A binder for this GNAT family N-acetyltransferase from the Parcubacteria group has to satisfy several kinds of chemistry at once. The site combines exposed backbone along a strand, a hydrophobic patch where strands meet a helix, and a loop carrying acidic side chains. Covering the greasy parts is favorable, but every polar group buried along the way needs a partner.

The target sequence was: MEEKMTVQVSRFTTQTLRISSWREGCEVGHAYLYIMTNDLHDAPFGLVEDVFVEDQYRNQGVGHELMIKLMSLSKQAGVYKLIATSRDDGTRQSVHDWYERLGFKKYGVEFRIDIK

The starting binder, a nanobody of 122 residues, was: QVQLQESGGGSVQAGGSLKLSCAASGRGASRMFMGWFRQAPGQDREFVATILYLGPGIYADSVKGRFTISRDNAKNTGYLQMNSLKPEDTAVYYCAAGRGAGLRTPEDYDYWGQGTQVTVSS

The two are predicted to dock like this:
Amino acid sequence: MEEKMTVQVSRFTTQTLRISSWREGCEVGHAYLYIMTNDLHDAPFGLVEDVFVEDQYRNQGVGHELMIKLMSLSKQAGVYKLIATSRDDGTRQSVHDWYERLGFKKYGVEFRIDIK
Amino acid sequence: QVQLQESGGGSVQAGGSLKLSCAASGRGASRMFMGWFRQAPGQDREFVATILYLGPGIYADSVKGRFTISRDNAKNTGYLQMNSLKPEDTAVYYCAAGRGAGLRTPEDYDYWGQGTQVTVSS
Repeated sequence: MEEKMTVQVSRFTTQTLRISSWREGCEVGHAYLYIMTNDLHDAPFGLVEDVFVEDQYRNQGVGHELMIKLMSLSKQAGVYKLIATSRDDGTRQSVHDWYERLGFKKYGVEFRIDIK
Repeated sequence: QVQLQESGGGSVQAGGSLKLSCAASGRGASRMFMGWFRQAPGQDREFVATILYLGPGIYADSVKGRFTISRDNAKNTGYLQMNSLKPEDTAVYYCAAGRGAGLRTPEDYDYWGQGTQVTVSS
């Protein structure tokens, strides 16, 4: 006899922050910090997404200042880890080197499926 | 498993200020968002303010601009700074902690303190 399967969903709240850098009243870059939790850990964790700097402002420290602020906010939020992701297709080595200089370590791989 | 202890309540004249504290302890305290509710005699618990892991807080309209919620995640302690107090603010104030989907109702919170009395006289 088959047992009847029951699936339940529990919900948790996250906090998302958009961090922006400005020059002369114009936004020149941004990054997103997601602060996430579940009931298996005593503290939240952070995820970095969409680090962006306008082309004309690249190599002027904008990305660095965004990430320094993001890492400071992560510490203030009490996260136990901060995850950043980047494509591993050979086109992002300077970003990977930059993350390592910021103190990130290569840790695992990302798997992606596109939802239609 | 999470325990909450309020402090800082008391009596003050209208226009005065008080600062409430809520010390959280126990497993999982660091992952909780923290809120404040209040209850006047004969009333249901009323939402006052809540804060996720970082500010700014979310406030009831009746206290917006007068109250400020904050937290110190290293100490697992939340605070409610109450300025420009009015007699209508008289109530027992409860600290709450939760991880649910909503922020503004008592059902959104899993853990509660015992309450601290705030009395504002004319």

Numbering runs sequentially along each chain and follows no antibody scheme. All structures and binding outcomes here were computed, and none was measured. Each round edited the best design so far, the incumbent, and was compared with it.

Round 1 made L54I/R99I. In CDR2, L54 had hydrogen-bonded through its backbone to target Q15 and lain against L17, I35, L73, Q76 and A77; in CDR3, R99 had rested on target F12. So edited, the binder was predicted to bind more strongly, and it became the incumbent. I54 kept all but the I35 contact, I99 stayed on F12, and binder Y53 reached target A77. Isoleucine may suit the aromatic F12 better than a flexible, charged arginine, though the credit could not be divided between the edits.

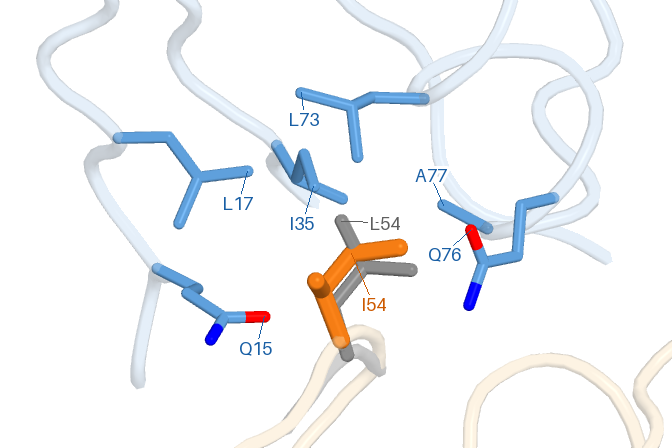
L54I beside target Q15, L17, I35, L73, Q76 and A77, with the old side chain gray, the new one orange and the target's residues blue. The close-ups each come from a single predicted structure, whose polar contacts are dashed; the text goes by what most predictions agree on, which may be fewer bonds.

Round 2 tried G28E/L52Y/Y53F/I54L. G28 in CDR1 had only grazed target D42. In CDR2, L52 had touched target Q15, Y53 had bonded through its backbone to Q15 while covering I35, P44 and A77, and I54 had occupied the hydrophobic patch. The variant was modelled as a weaker binder than the incumbent. It could not be placed reliably on the target, so its contacts were unknown. A glutamate near acidic D42 was one plausible liability among several.

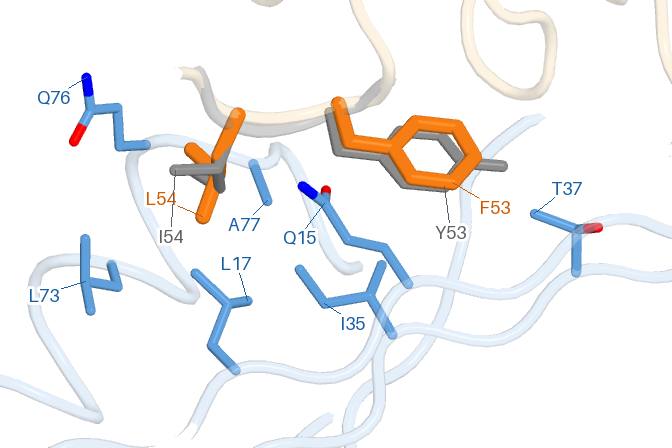
I54L and Y53F with target Q15, L17, I35, T37, L73, Q76 and A77.

Round 3 made the single CDR3 edit G100P, where the glycine backbone had hydrogen-bonded to target T13. This gave a roughly equivalent predicted binder, and the incumbent stayed. Proline kept the bond, presumably through its carbonyl, since it has no amide hydrogen. Binder Y53 and I99 picked up target T37, while binder R31 lost a bond to the N38 backbone, changes that may have cancelled.

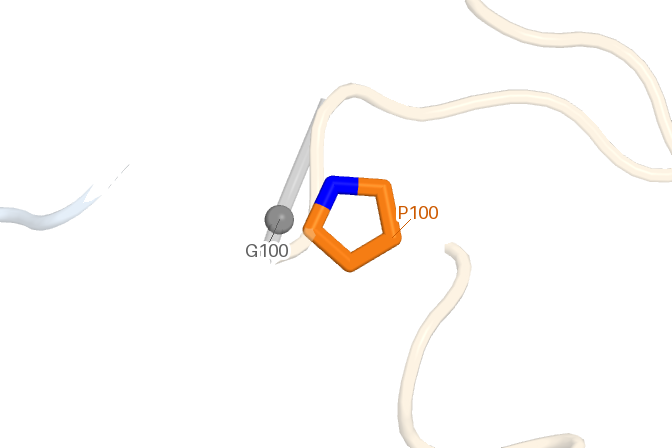
G100P, with no target residue close enough to be drawn.

Round 4 paired L52N/I54W, replacing the leucine on target Q15 and the isoleucine against L17 and the helix. The prediction was that this variant would bind far less tightly, and no dependable complex emerged. An indole may be too large for the space I54 filled, but the asparagine could also have contributed.

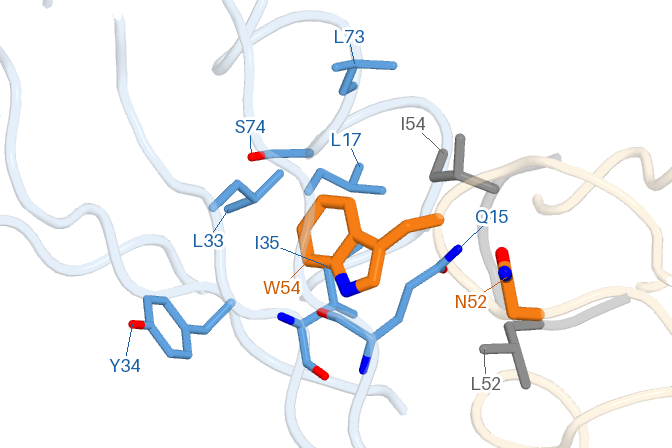
I54W and L52N laid onto the earlier design's pose, near target Q15, L17, I35 and L73.

Round 5 tested Y53W, at the tyrosine that bonded to target Q15 and covered I35, P44 and A77. The computed hold on the target was firmer, and the edit was carried forward. Tryptophan kept those contacts and also leaned on Q15 and T37, so its broader ring probably filled this surface more completely. Nearby, binder S30 traded contact with target A43 for a bond to the D42 backbone, R31 exchanged its bond to N38 for one to T37, and L52 reached T13.

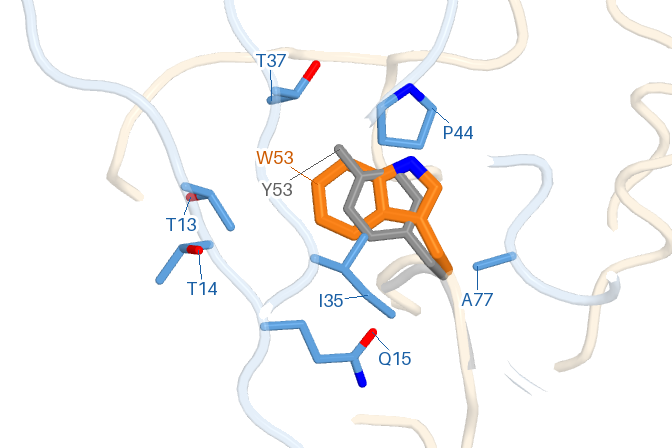
Y53W among target T13, Q15, I35, T37, P44 and A77.

Round 6 combined R27L/G28P/S30V/L52A. In CDR1, R27 had formed a salt bridge with target D42, G28 had brushed it and S30 had bonded to its backbone; L52 had lain on target T13 and Q15. With these edits the binder was expected to bind much less strongly. The model found no convincing placement. Removing polar partners of D42, stiffening CDR1 and shortening residue 52 could each have played a part.

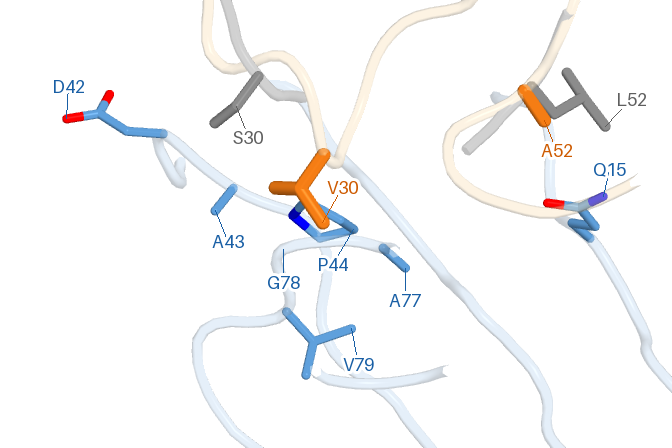
S30V and L52A laid onto the earlier design's pose, near target Q15, D42, A43 and P44.

Round 7 made L52V/I99L. L52 had touched target T13 and Q15, while I99 by now contacted target F12, T37, N38 and D39 and shared a backbone hydrogen bond with T13. The variant was a far weaker predicted binder than the incumbent. V52 kept the same partners, but L99 retained only F12 and D39, and binder R31 lost its backbone bonds to T37 and D42. That pattern cast suspicion on residue 99 without isolating it.

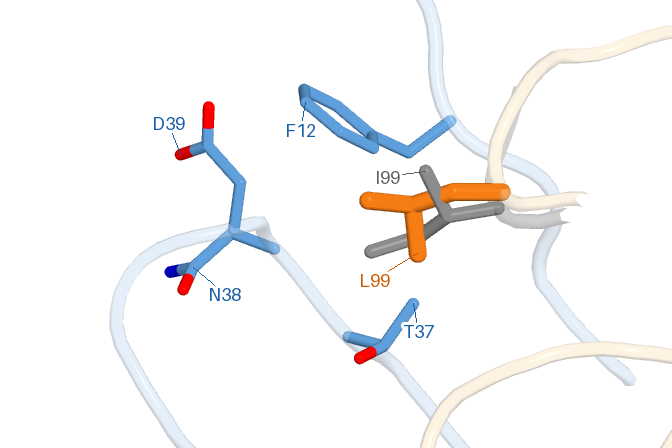
I99L beside target F12, T37, N38 and D39.

Round 8 tried I99L/G100P, changing both CDR3 residues whose backbones bonded to target T13, along with the isoleucine's reach from F12 to D39. In the model, the pair made a much poorer binder. L99 touched only F12, P100 kept just part of the glycine's bonding to T13, and binder S30, R31 and L52 all lost contacts. Since G100P had been neutral in an earlier background, leucine was again the likelier cause. The β-branch of isoleucine may both favor an extended backbone and direct the side chain toward T37 and N38.

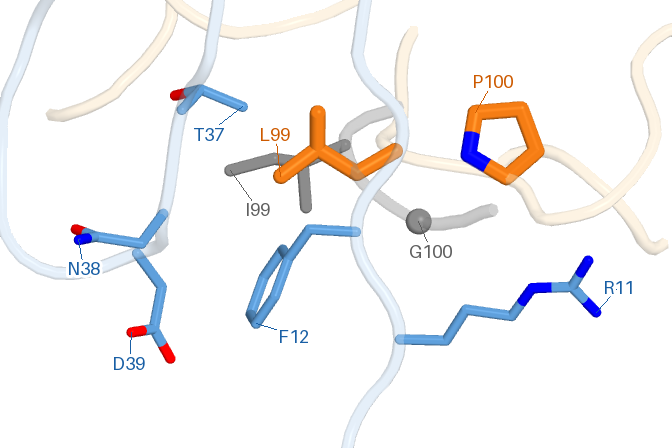
I99L and G100P with target R11, F12, T37, N38 and D39.

Round 9 made S30H/I54T, at the serine bonded to the target D42 backbone and the isoleucine in the hydrophobic patch. This variant was expected to bind far less tightly, and its position on the target was unresolved. Threonine keeps the branch but would put a hydroxyl near target L17 and L73, a plausible cost that could not be separated from the histidine's effect.

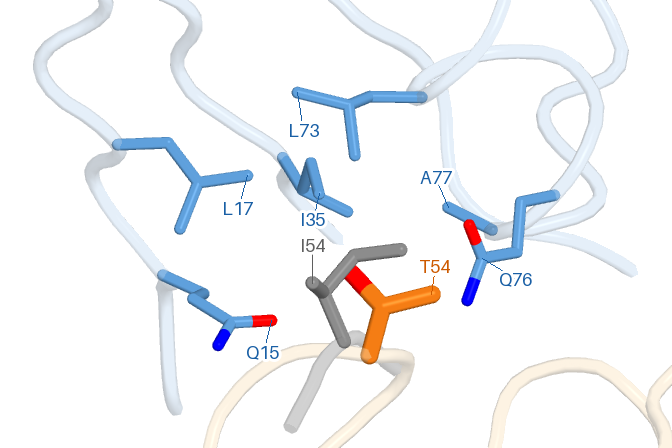
I54T laid onto the earlier design's pose, beside target Q15, L17, I35, L73, Q76 and A77.

Round 10 brought R31K/G100F. R31 in CDR1 had lain along target D39, D42 and A43, with hydrogen bonds to T37, H41 and D42; G100 had bonded to target T13. Judged against the incumbent, the modelled hold was looser. K31 kept the H41 bond and still touched D42 and A43, but lost the rest. F100 reached F12 while giving up the backbone-to-backbone bond with T13, and binder I99 left N38. Either edit might have been responsible.

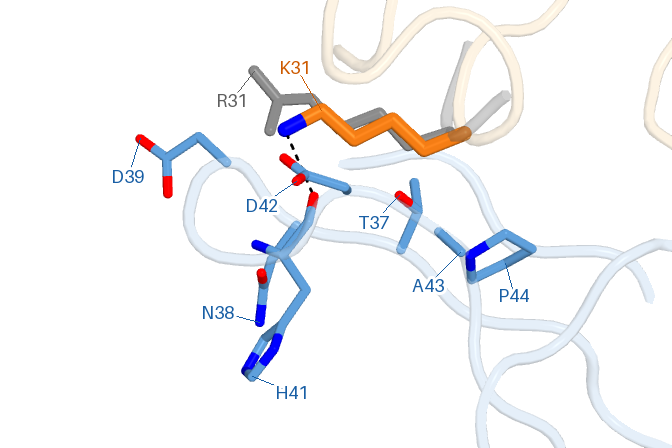
R31K beside target T37, D39, H41, D42 and A43.

Round 11 tested R27G/R31K, altering the arginine salt-bridged to target D42 and the one lying along the same loop. The edited binder was predicted to bind about as strongly, so the incumbent remained. G27 scarcely reached D42, whereas K31 bonded to T37 and the backbones of D39 and H41 and touched A43. The R27 salt bridge thus looked dispensable here, perhaps because exposed ion pairs gain little in water, and lysine seemed an adequate stand-in at 31.

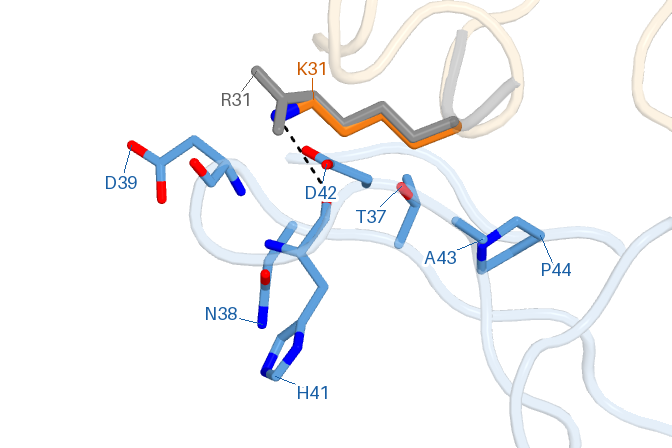
R31K against the target loop, including N38, D39, H41, D42 and A43.

Round 12 made S30W alone, replacing the serine that bonded to the target D42 backbone. The variant was computed to be a weaker binder. W30 reached target A43 and G78 and bonded to the G78 backbone, but binder R31 lost its bond to T37, I99 left D39, and the binder's framework N73 left A77. The bulky ring apparently won its contacts by shifting its neighbors.

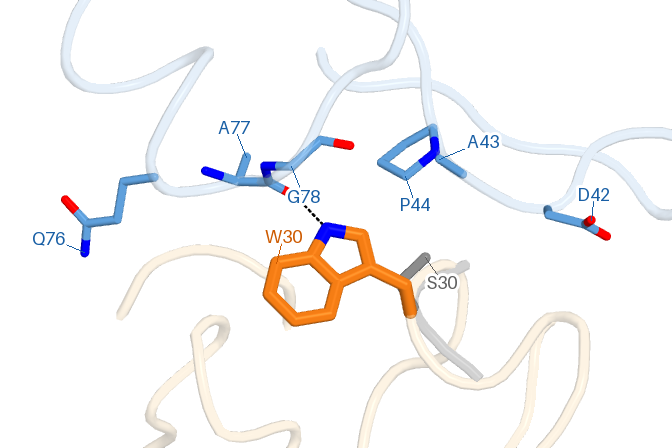
S30W near target D42, A43, P44, A77 and G78.

Round 13 paired L52F/I54W, at the leucine on target T13 and Q15 and the isoleucine against L17, L73, Q76 and A77. Relative to the incumbent, this made a far poorer predicted binder, with no trustworthy binding geometry. Both variants carrying W54 had now fared this way, consistent with limited room, although both had also changed residue 52.

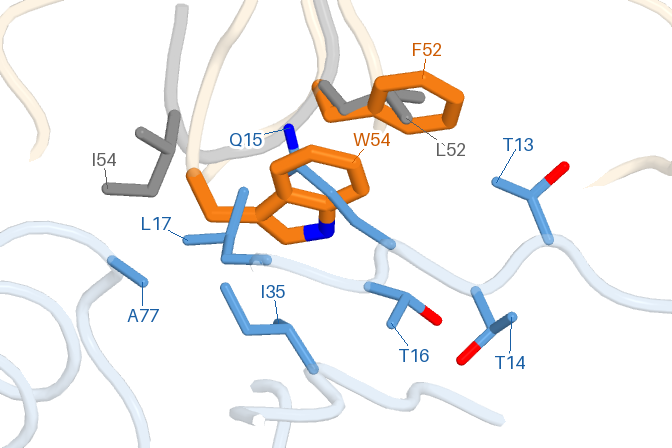
I54W and L52F laid onto the earlier design's pose, near target T13, Q15, L17, I35 and A77.

Round 14 tested G100F, at the glycine paired with the target T13 backbone. Taken alone, this edit was expected to make binding less tight. F100 touched target R11 and F12 and kept some bonding to T13, but the backbone pairing went, as did the links from binder R31 and I99 to T37. The ring probably displaced the loop, and this edit could by itself account for round 10.

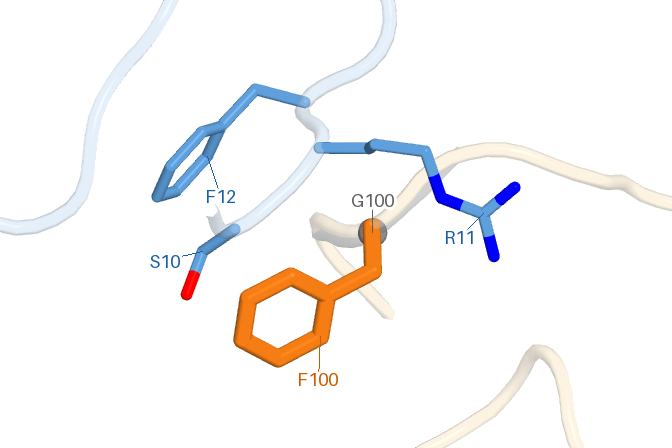
G100F beside target S10, R11 and F12.

Round 15 made S30L/G55P. S30 had bonded to the target D42 backbone, and G55 in CDR2 had just skimmed target Q15. The predicted hold was firmer, and this became the incumbent. L30 gave up the hydrogen bond and settled against target A43, P44 and G78, without the losses elsewhere that tryptophan had caused. P55 only brushed Q15 and Q76. Leucine seemed well sized for this small nonpolar surface, but proline may also have helped by stiffening CDR2.

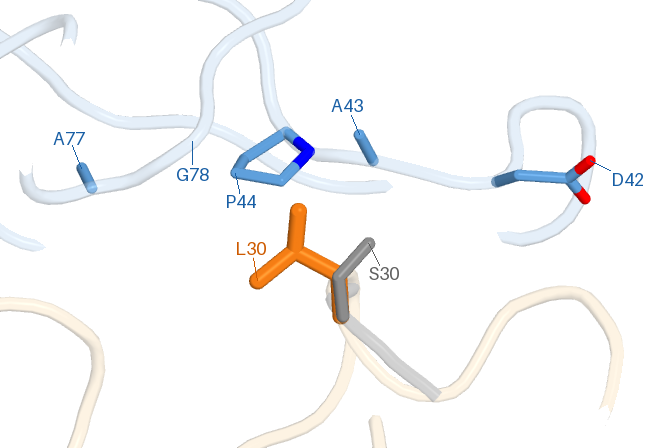
S30L with target D42, A43, P44, A77 and G78.

Round 16 tried W53Y/A101S. W53 had covered target Q15, I35, T37, P44 and A77, and A101 in CDR3 had touched target R11. With these edits the binder was modelled to bind less strongly. S101 stayed on R11 and added a backbone bond to T13, but Y53 no longer leaned on Q15 or T37. Binder L30 left G78, and R31 lost its backbone bonds to T37 and D42. Given round 5, the smaller ring was the likelier cause.

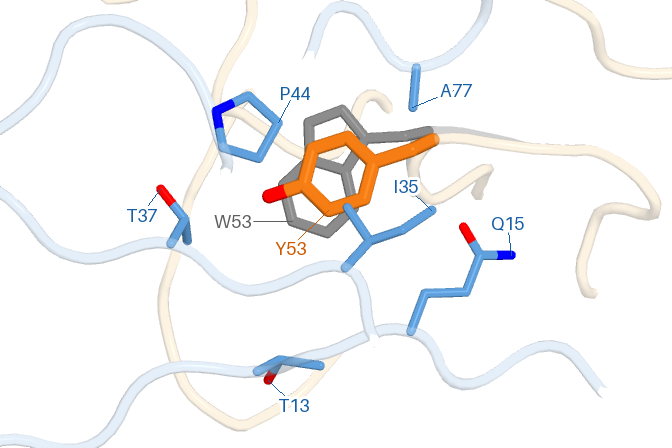
W53Y among target T13, Q15, I35, T37, P44 and A77.

Round 17 combined L30M/W53S/I99N/G100L. L30 had rested on target A43, P44 and G78, W53 had spanned Q15 to P44, I99 had bridged F12 and the acidic loop, and G100 had paired with T13. The variant was a far weaker predicted binder and could not be positioned with confidence. Small polar residues at 53 and 99 would forfeit much hydrophobic contact, though no single edit could be blamed.

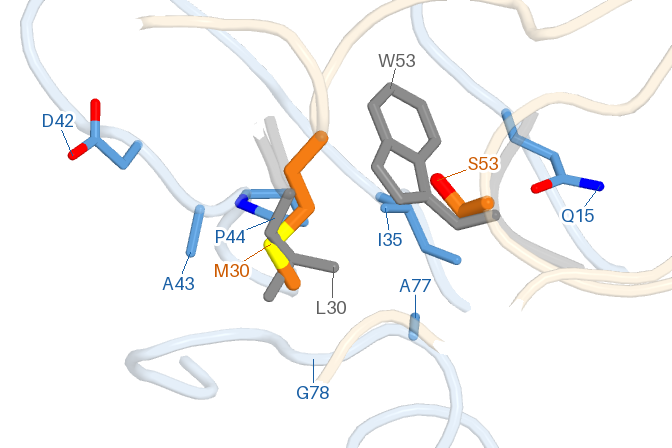
W53S and L30M with target Q15, I35, A43, P44, A77 and G78.

Round 18 made R27L/I54S/P55R/G100Y. R27 had been salt-bridged to target D42, I54 had filled the hydrophobic patch, P55 had lightly touched Q15 and Q76, and G100 had bonded to T13. Together these made a much poorer binder in the computation, with no reliable complex to inspect. A small polar residue at 54 and an aromatic at 100 both echoed earlier setbacks.

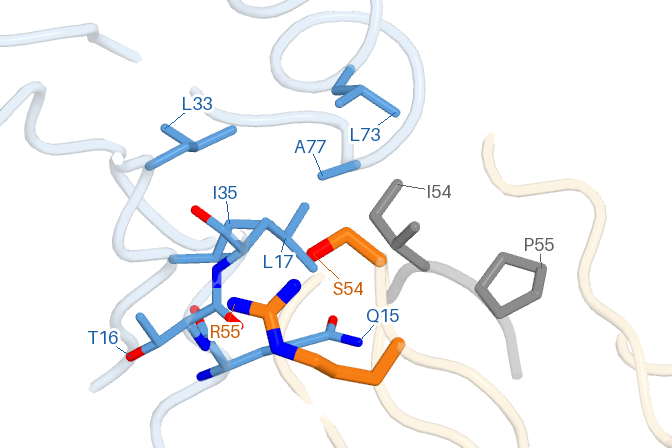
I54S and P55R laid onto the earlier design's pose, near target Q15, L17, I35, L73 and A77.

Round 19 made M32Y/F33Y/L52Q/P106L. F33 in CDR1 had touched target T13, and L52 had lain on T13 and Q15; neither M32 in CDR1 nor P106 in CDR3 had held a lasting target contact. This variant was predicted to bind more tightly, and its edits were kept. Q52 hydrogen-bonded to T13 and the T14 backbone while still touching Q15, Y33 stayed on T13, and Y32 and L106 made no persistent contact. Binder R31 gained a salt bridge to D42, W53 reached T13, and I99 took up backbone pairing with T13 as G100 lost it; R31 also left A43, and A101 left R11. Glutamine plausibly had the length and polarity to satisfy the strand, but the gain belonged to the set of edits.

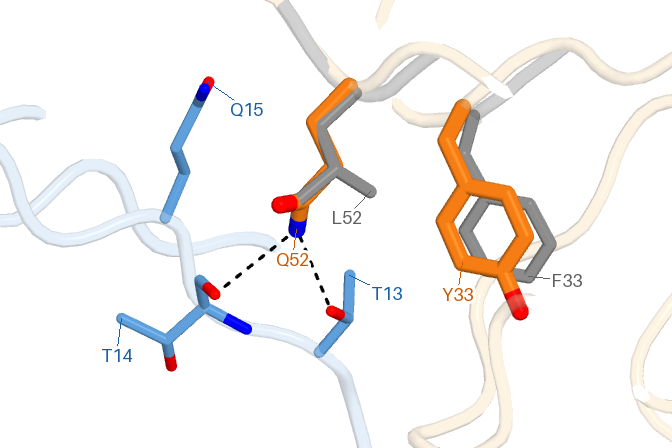
L52Q and F33Y beside target T13, T14 and Q15.

That design was the best of the run, with a confidently modelled interface and predicted binding far better than the start's. It carried S30L/M32Y/F33Y/L52Q/Y53W/L54I/G55P/R99I/P106L.

Its sequence was: QVQLQESGGGSVQAGGSLKLSCAASGRGALRYYMGWFRQAPGQDREFVATIQWIPPGIYADSVKGRFTISRDNAKNTGYLQMNSLKPEDTAVYYCAAGIGAGLRTLEDYDYWGQGTQVTVSS

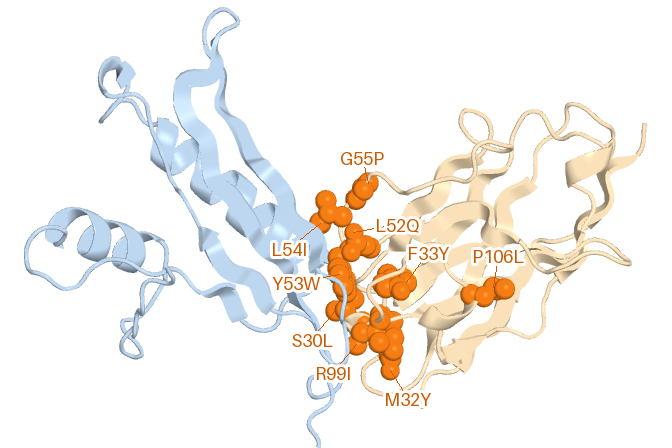
The whole final complex, with the target pale blue, the binder pale orange and the side chains that differ from the start as orange spheres.

For this target, the predictions favored a hydrophobic center held in register by backbone hydrogen bonds to target T13 and Q15. Binder position 53 wanted the broad ring of tryptophan across target I35, T37, P44 and A77, the only gain traced to a single edit. Isoleucine was favored at 54, against target L17 and the helix, and at 99, between target F12 and the acidic loop. Around that center, the models favored leucine at 30 over target A43, P44 and G78, a long basic side chain at 31 along the loop, and glutamine at 52 facing the strand, although each was tested only alongside other edits. The salt bridge from binder R27 appeared optional.

The predictions argued against tryptophan at 30 and phenylalanine at 100, where glycine served and proline was tolerated in one background. On evidence from combined edits, they also disfavored leucine at 99, small polar residues at 53, 54 or 99, and tryptophan at 54. Added bulk was favored only where it left the neighboring contacts largely in place.